Engineer: The target is citrate lyase acyl carrier protein from Clostridia: MISSKAGTEEKNDCIIEMEPLNKGEGIKIEIESPIRKQFGRHIRNTVMEVLKERGIEDVKVRVIDKKALEFTIRARMETAIERSGGEKSETSANTFVCAGK

The starting minibinder is: DEESAKEIAKLYKELAKLKKKLGSSSLFRALQRAIGGGPPSKRALKAMKIMQQMQDVNLKLLEVADDESEEEVDKNIDKFLKLQRKAMKRRQ

The predicted pose of the binder on its target:
């Protein structure tokens, strides 16, 4: 697994940065969002769900959020995981939610 | 306090209008199909824009909320988060 990045700083988008950690360090999530107070828990839960679904256990994830909807966050997470060389799941219609950036 | 309550009421009215537009079965279903892997359509793009507008209203609600209104604003935002989850379910 290598470090990876997906997404943009555009409105209603987010940037996902992934960095591998040593075995046993677990998952560390850092969130930068203008709406962090209420949506921070939601963003964290979304990131955790994707990581668990993909079986990733030792990673640091940094989220730079520009008011992204959940399906945008998920799409950017999937792209970042793919770029990291982590286990991929088949994804559909990412061109609508994520254009591969 | 009273100014805050007036602004919150305005924002709830705007949110209700957006929910009504999106609640058209054709718009919301088009969004569900596009998220679920179907080809995007003009209706799906319109529905996406409405969802993004609702997010903008939620941000304004959080900005205006005081300690007395925060819990109710949080409950309404939780409803919107559930709506986002519903949009991610497969259409029938």
């Amino acid at each position: 697994m290598i470090s990876s990045k997906a997404g943009t700083e555009e409105k209603n988008d987010c940037i996902i940065e992934m960095e591998p950690l040593n075995k046993g360090e677990g998952i560390k999530i850092e969130i930068e969002s203008p709406i962090r107070k209420q949506f921070g828990r939601h963003i964290r839960n979304t990131v955790m769900e994707v990581l668990k679904e993909r079986g990733i256990e030792d990673v640091k994830v940094r989220v730079i959020d520009k008011k992204a909807l959940e399906f945008t966050i998920r799409a950017r997470m999937e792209t970042a995981i793919e770029r990291s060389g982590g286990e991929k799941s088949e994804t559909s219609a990412n061109t609508f939610v994520c254009a591969g950036k | 306090d009273e100014e805050s309550a007036k602004e919150i009421a305005k924002l709830y009215k705007e949110l209700a209008k957006l929910k009504k537009k999106l609640g058209s079965s054709s718009l919301f279903r088009a969004l569900q199909r596009a998220i679920g892997g179907g080809p995007p359509s003009k209706r799906a793009l319109k529905a996406m824009k409405i969802m993004q507008q609702m997010q903008d209203v939620n941000l304004k609600l959080l900005e205006v909320a005081d300690d007395e209104s925060e819990e109710e604003v949080d409950k309404n935002i939780d409803k919107f988060l559930k709506l986002q989850r519903k949009a991610m379910k497969r259409r029938q």

Analyst: All structures and binding changes here are computed predictions, not laboratory measurements.

Engineer: The first binder mutant has A to L at position 34 and L to P at position 62. The old residues touch target F96 and Q38, respectively. What happens?

Analyst: It ranks far worse, with no reliable pose. Proline probably disrupts helix 3, though the larger leucine could also contribute.

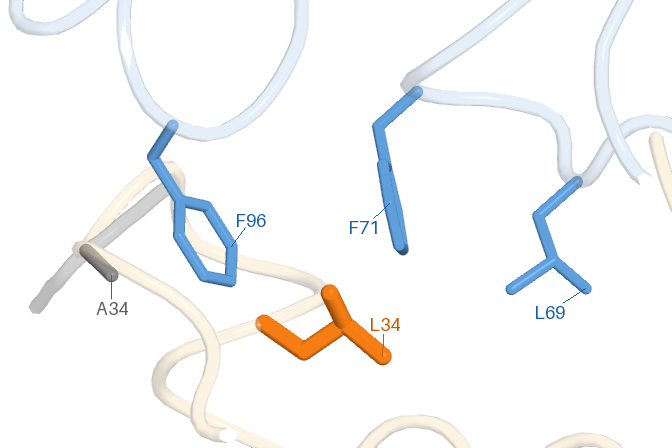
A to L at position 34, overlaid on the earlier pose near target L69, F71 and F96, with old side chain gray, new orange and target blue. Here and below, any dashes link polar atoms that lie close in one sampled model; a bond that most other predictions lack is treated as absent in the text.

Engineer: What about E to R at position 70, which forms a salt bridge with target K37?

Analyst: It outperforms the start in silico and becomes the working design. The arginine makes no lasting contact, so the contacts don't explain the gain.

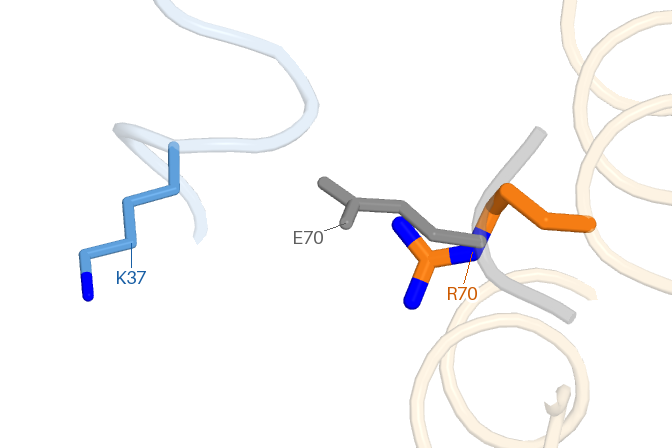
E to R at position 70, with target K37.

Engineer: Next are A to Q at position 44, Q to Y at 52 and L to E at 81. In order, they touch target F96, N12 with L69, and F39 with H42.

Analyst: A large predicted loss. Q44 leaves target F96, although Y52 adds a hydrogen bond to target T72 and E81 a salt bridge to target R41. Placing charge against target F39 may outweigh those additions.

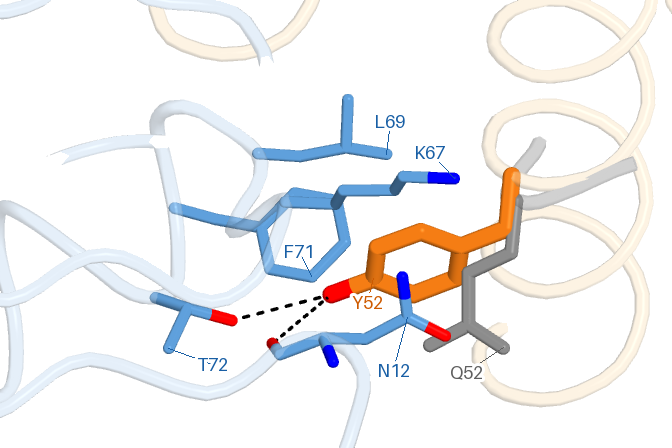
Q to Y at position 52, with target N12, L69 and T72.

Engineer: And A to F at position 44, L to R at 45 and F to A at 80? The first two meet target F96, the third target L69.

Analyst: The calculation strongly disfavors it and finds no dependable pose. Crowding or lost hydrophobic packing could be responsible.

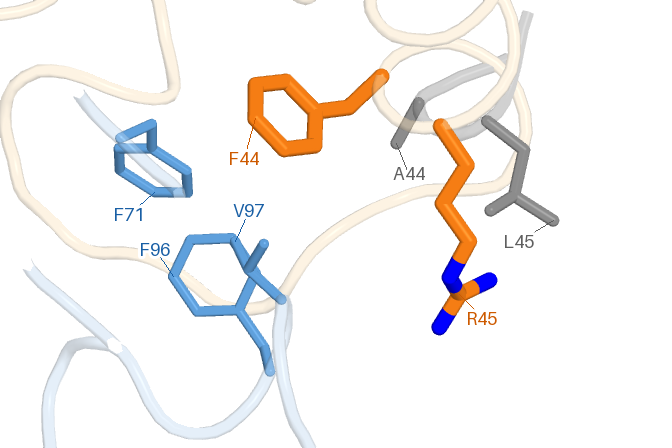
A to F at position 44 and L to R at 45, with target F71, F96 and V97.

Engineer: Consider L to E at position 31, L to W at 59 and D to Q at 78. L31 touches target F96, L59 touches target I35, Q38 and F39, and D78 has no stable partner.

Analyst: It greatly underperforms in silico. The binder shifts: E31 loses target F96, W59 meets target P34, I35 and K67, and Q78 bonds to target Q38's backbone. Charge at 31 and bulk at 59 are both plausible causes.

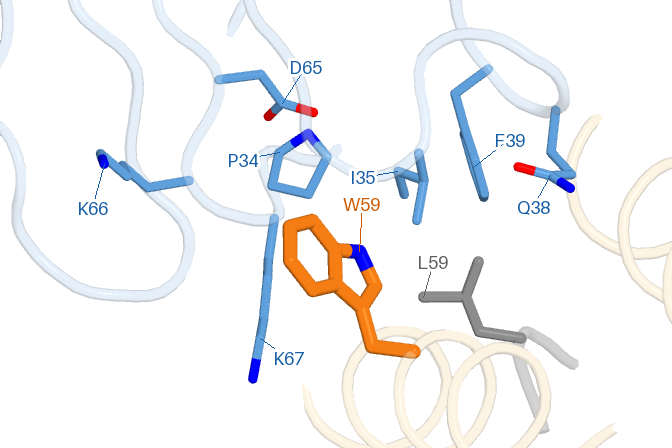
L to W at position 59, with target P34, I35, F39 and K67.

Engineer: How about Q to N at position 52, beside target N12 and L69, with L to K at 81, against target F39 and H42?

Analyst: That is predicted to diminish binding sharply. N52 keeps only target N12, and K81 just grazes target H42. Either charge at 81 now accompanies a loss, suggesting a nonpolar preference, though neither is tested alone.

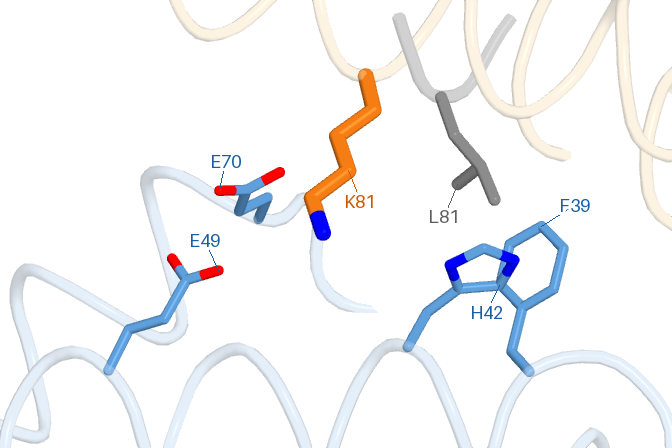
L to K at position 81, with target F39 and H42.

Engineer: Take M to E at position 48 and I to T at 77. M48 lies against target F71 and F96, and I77 against target F39.

Analyst: The pair ranks better, and both join the working design. Those contacts persist, and E48 adds target V97. Binder Q84 gains packing with target E70, while F80 loses target L69. Glutamate's carbon stem may stand in for methionine, but neither replacement earns sole credit.

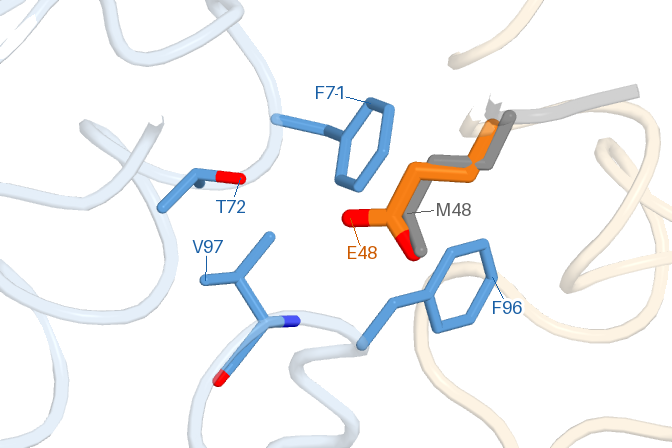
M to E at position 48, with target F71, F96 and V97.

Engineer: What of L to A at position 45, which brushes target F96, and Q to E at 84, which rests on target E70 and bonds to its backbone?

Analyst: The predicted loss is large. The pose moves and A45 loses contact. E84 keeps the hydrogen bond but puts negative charge beside target E70, so repulsion is a likely contributor.

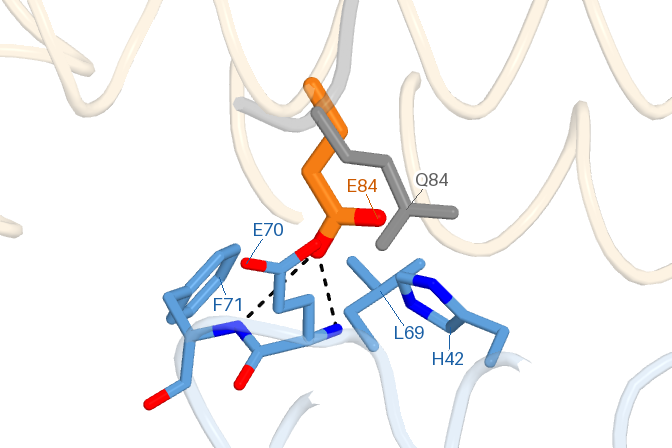
Q to E at position 84, with target H42 and E70.

Engineer: Now L to Y at position 45, E to V at 48 and L to E at 81. L45 skims target F96, E48 touches target F71, F96 and V97, and L81 meets target F39 and H42.

Analyst: It ranks far worse, without a trustworthy pose. That fits charge being unwelcome at 81, but the other replacements may matter too.

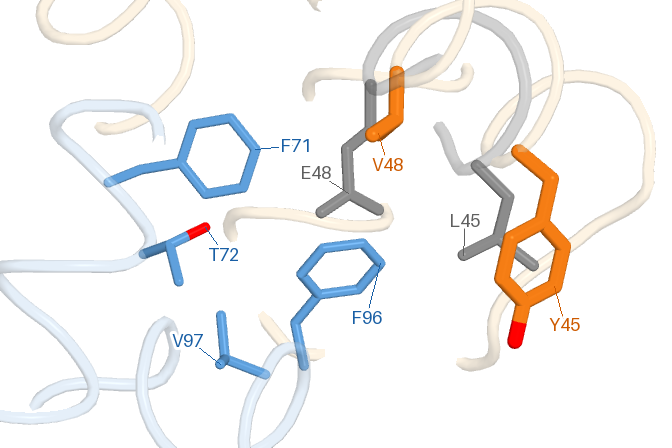
E to V at position 48 and L to Y at 45, with target F71, F96 and V97.

Engineer: And G to E at position 36, which has no regular target contact?

Analyst: The ranking is about level, so the working design stays. Glutamate finds no partner either.

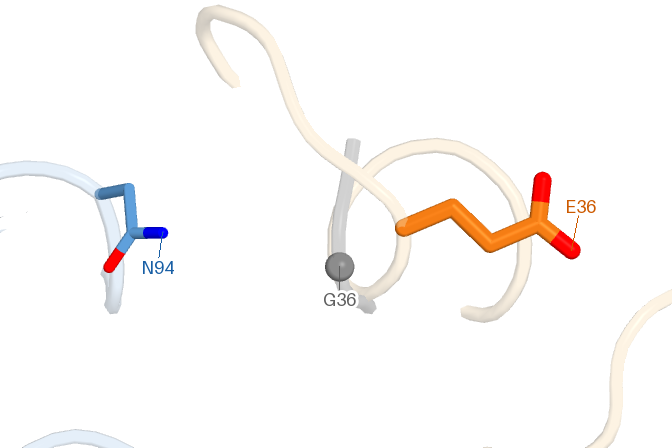
G to E at position 36, with target N94.

Engineer: How does R to H at position 85 fare? The arginine forms salt bridges with target E49 and E70, near target R74.

Analyst: Essentially unchanged in silico, and not kept. Histidine hydrogen-bonds to target E70. Less repulsion from target R74 may offset the lost bridges.

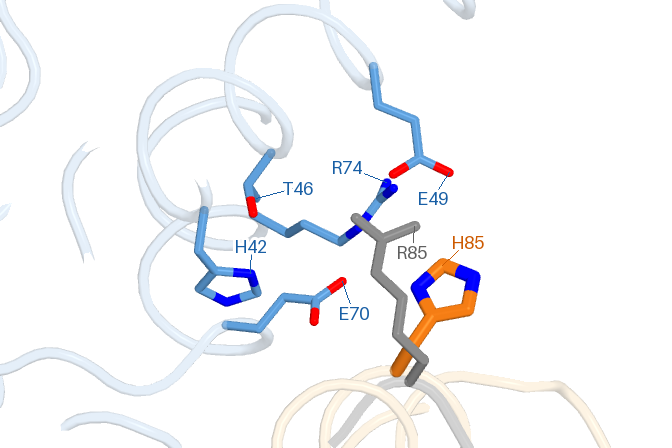
R to H at position 85, with target E49, E70 and R74.

Engineer: Next come L to A at position 45, Q to L at 52 and Q to M at 55. L45 grazes target F96, and Q52 touches target N12 and L69. Q55 contacts target F39 and L69 and bonds to target K67's backbone.

Analyst: It ranks about the same and isn't adopted. A45 loses contact, L52 keeps both partners, and M55 lies against target K67 and L69 without the bond. Tolerance of A45 here points toward E84 in the earlier loss.

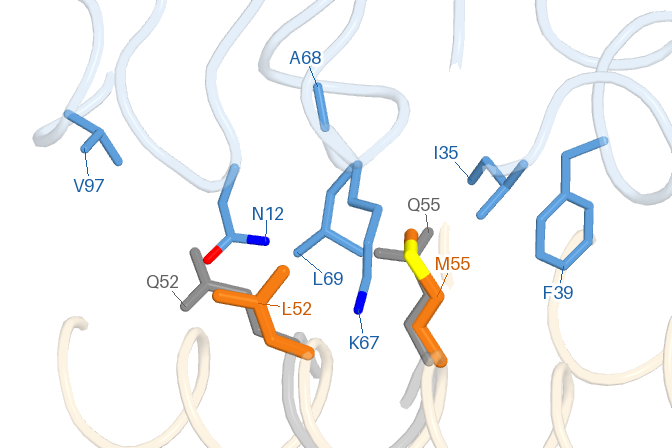
Q to M at position 55 and Q to L at 52, with target N12, K67 and L69.

Engineer: What about G to A at position 36, N to L at 58 and L to I at 81? Only L81 has consistent partners, target F39 and H42.

Analyst: A predicted gain, and all three enter the working design. I81 keeps both partners. Target Q38 gains hydrogen bonds with binder T77 and the backbone of L58, and binder M51 reaches target L69. Meanwhile Q55 loses target L69, and L59 loses target Q38. Alanine and leucine may steady their helices, though the effects can't be separated.

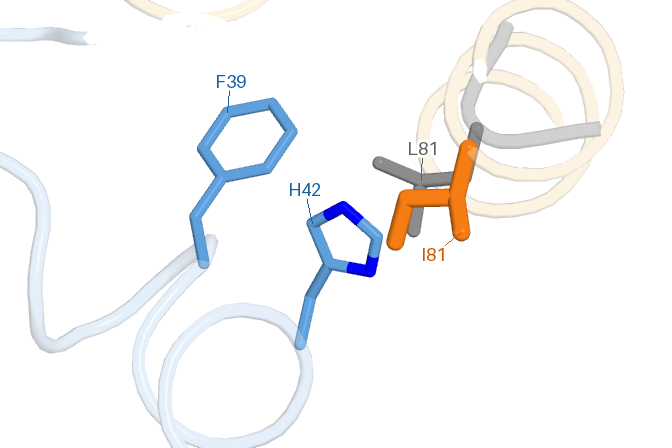
L to I at position 81, with target F39 and H42.

Engineer: Consider K to V at position 49, Q to W at 55 and L to W at 59. K49 has no stable contact, Q55 meets target F39 and K67's backbone, and L59 touches target I35 and F39.

Analyst: It is heavily disfavored by the calculation. The tryptophans touch more target residues, but both hydrogen bonds to target Q38 vanish, and binder D56 swaps its salt bridge from target K67 to K11. Both mutants carrying W59 lose, hinting that bulk there disturbs the fit.

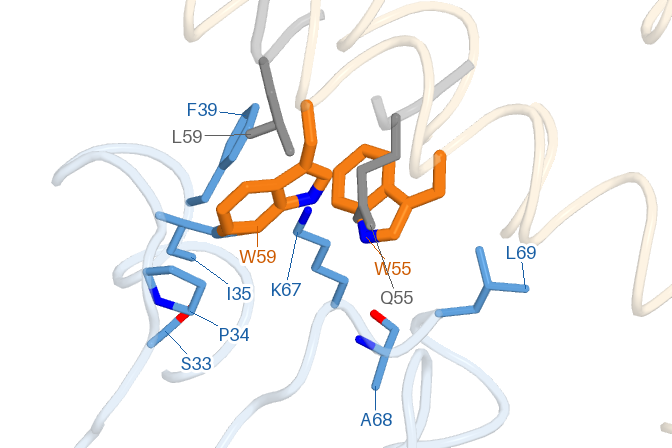
Q to W at position 55 and L to W at 59, with target P34, I35, F39 and K67.

Engineer: And L to E at position 62, which leans on target Q38?

Analyst: Little predicted change, so leucine stays. Glutamate keeps the contact, suggesting this site tolerates charge.

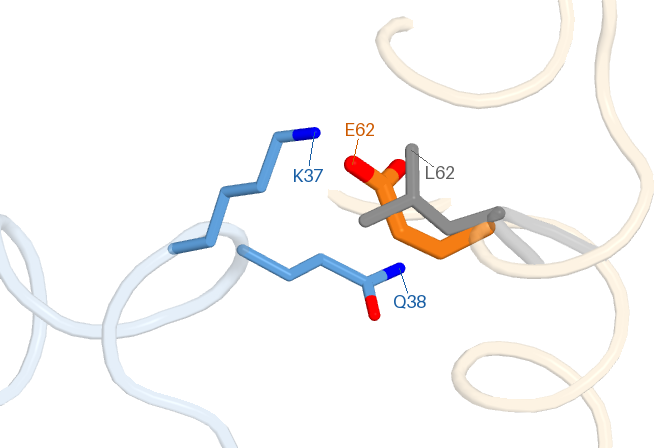
L to E at position 62, with target K37 and Q38.

Engineer: Take Q to M at position 55, L to I at 59 and K to A at 82. Q55 contacts target F39 and K67, L59 contacts target I35 and F39, and K82 has no lasting partner.

Analyst: It roughly ties in silico and isn't carried forward. M55 touches target F39 and K67, I59 touches target I35 and K67, and T77 loses its packing against target Q38. Similarly sized side chains seem acceptable here.

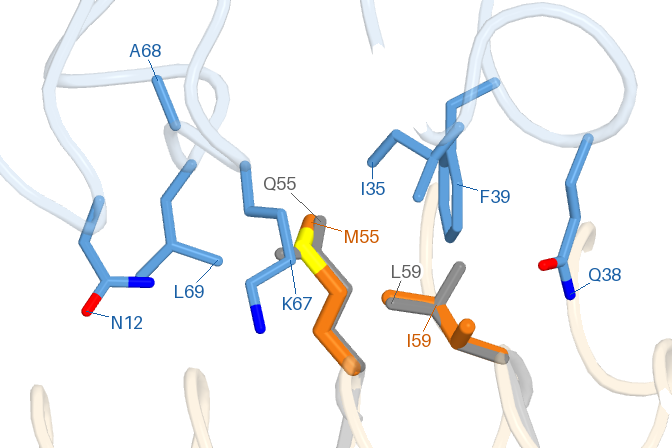
Q to M at position 55 and L to I at 59, with target I35, F39 and K67.

Engineer: Which design is best overall?

Analyst: The one combining G to A at position 36, M to E at 48, N to L at 58, E to R at 70, I to T at 77 and L to I at 81. It ranks far better than the start, with a confidently predicted interface: DEESAKEIAKLYKELAKLKKKLGSSSLFRALQRAIAGGPPSKRALKAEKIMQQMQDVLLKLLEVADDESREEVDKNTDKFIKLQRKAMKRRQ

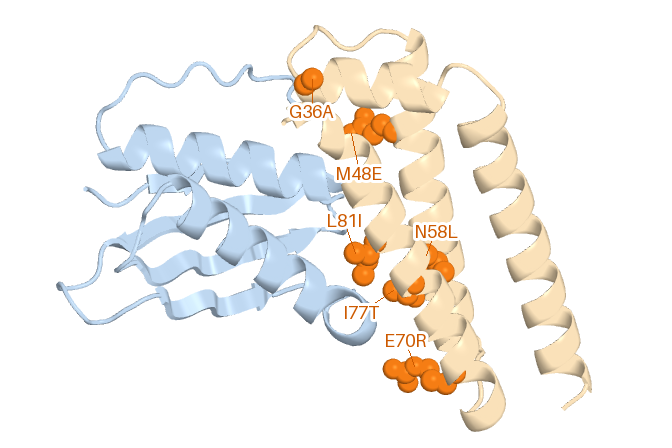
The final complex, with target pale blue, binder pale orange and replaced side chains as orange spheres.

Engineer: What does this target want from a binder?

Analyst: The predictions favor covering two hydrophobic patches. Target F71 and F96 take nonpolar binder residues at 31, 34, 35, 40 and 88, plus E48, which also bonds to target V97's backbone. Target F39 and L69 take M51, F80 and leucine or isoleucine at 59 and 81. Around them, favored polar links join binder T77 to target Q38, D56 to target K67 and neutral Q84 to target E70's backbone. Binder positions 36, 62 and 85 allow some variation.

The calculations disfavor mutants with charge at 31, 81 or 84, tryptophan at 55 or 59, or proline at 62, although each warning rests on combined replacements.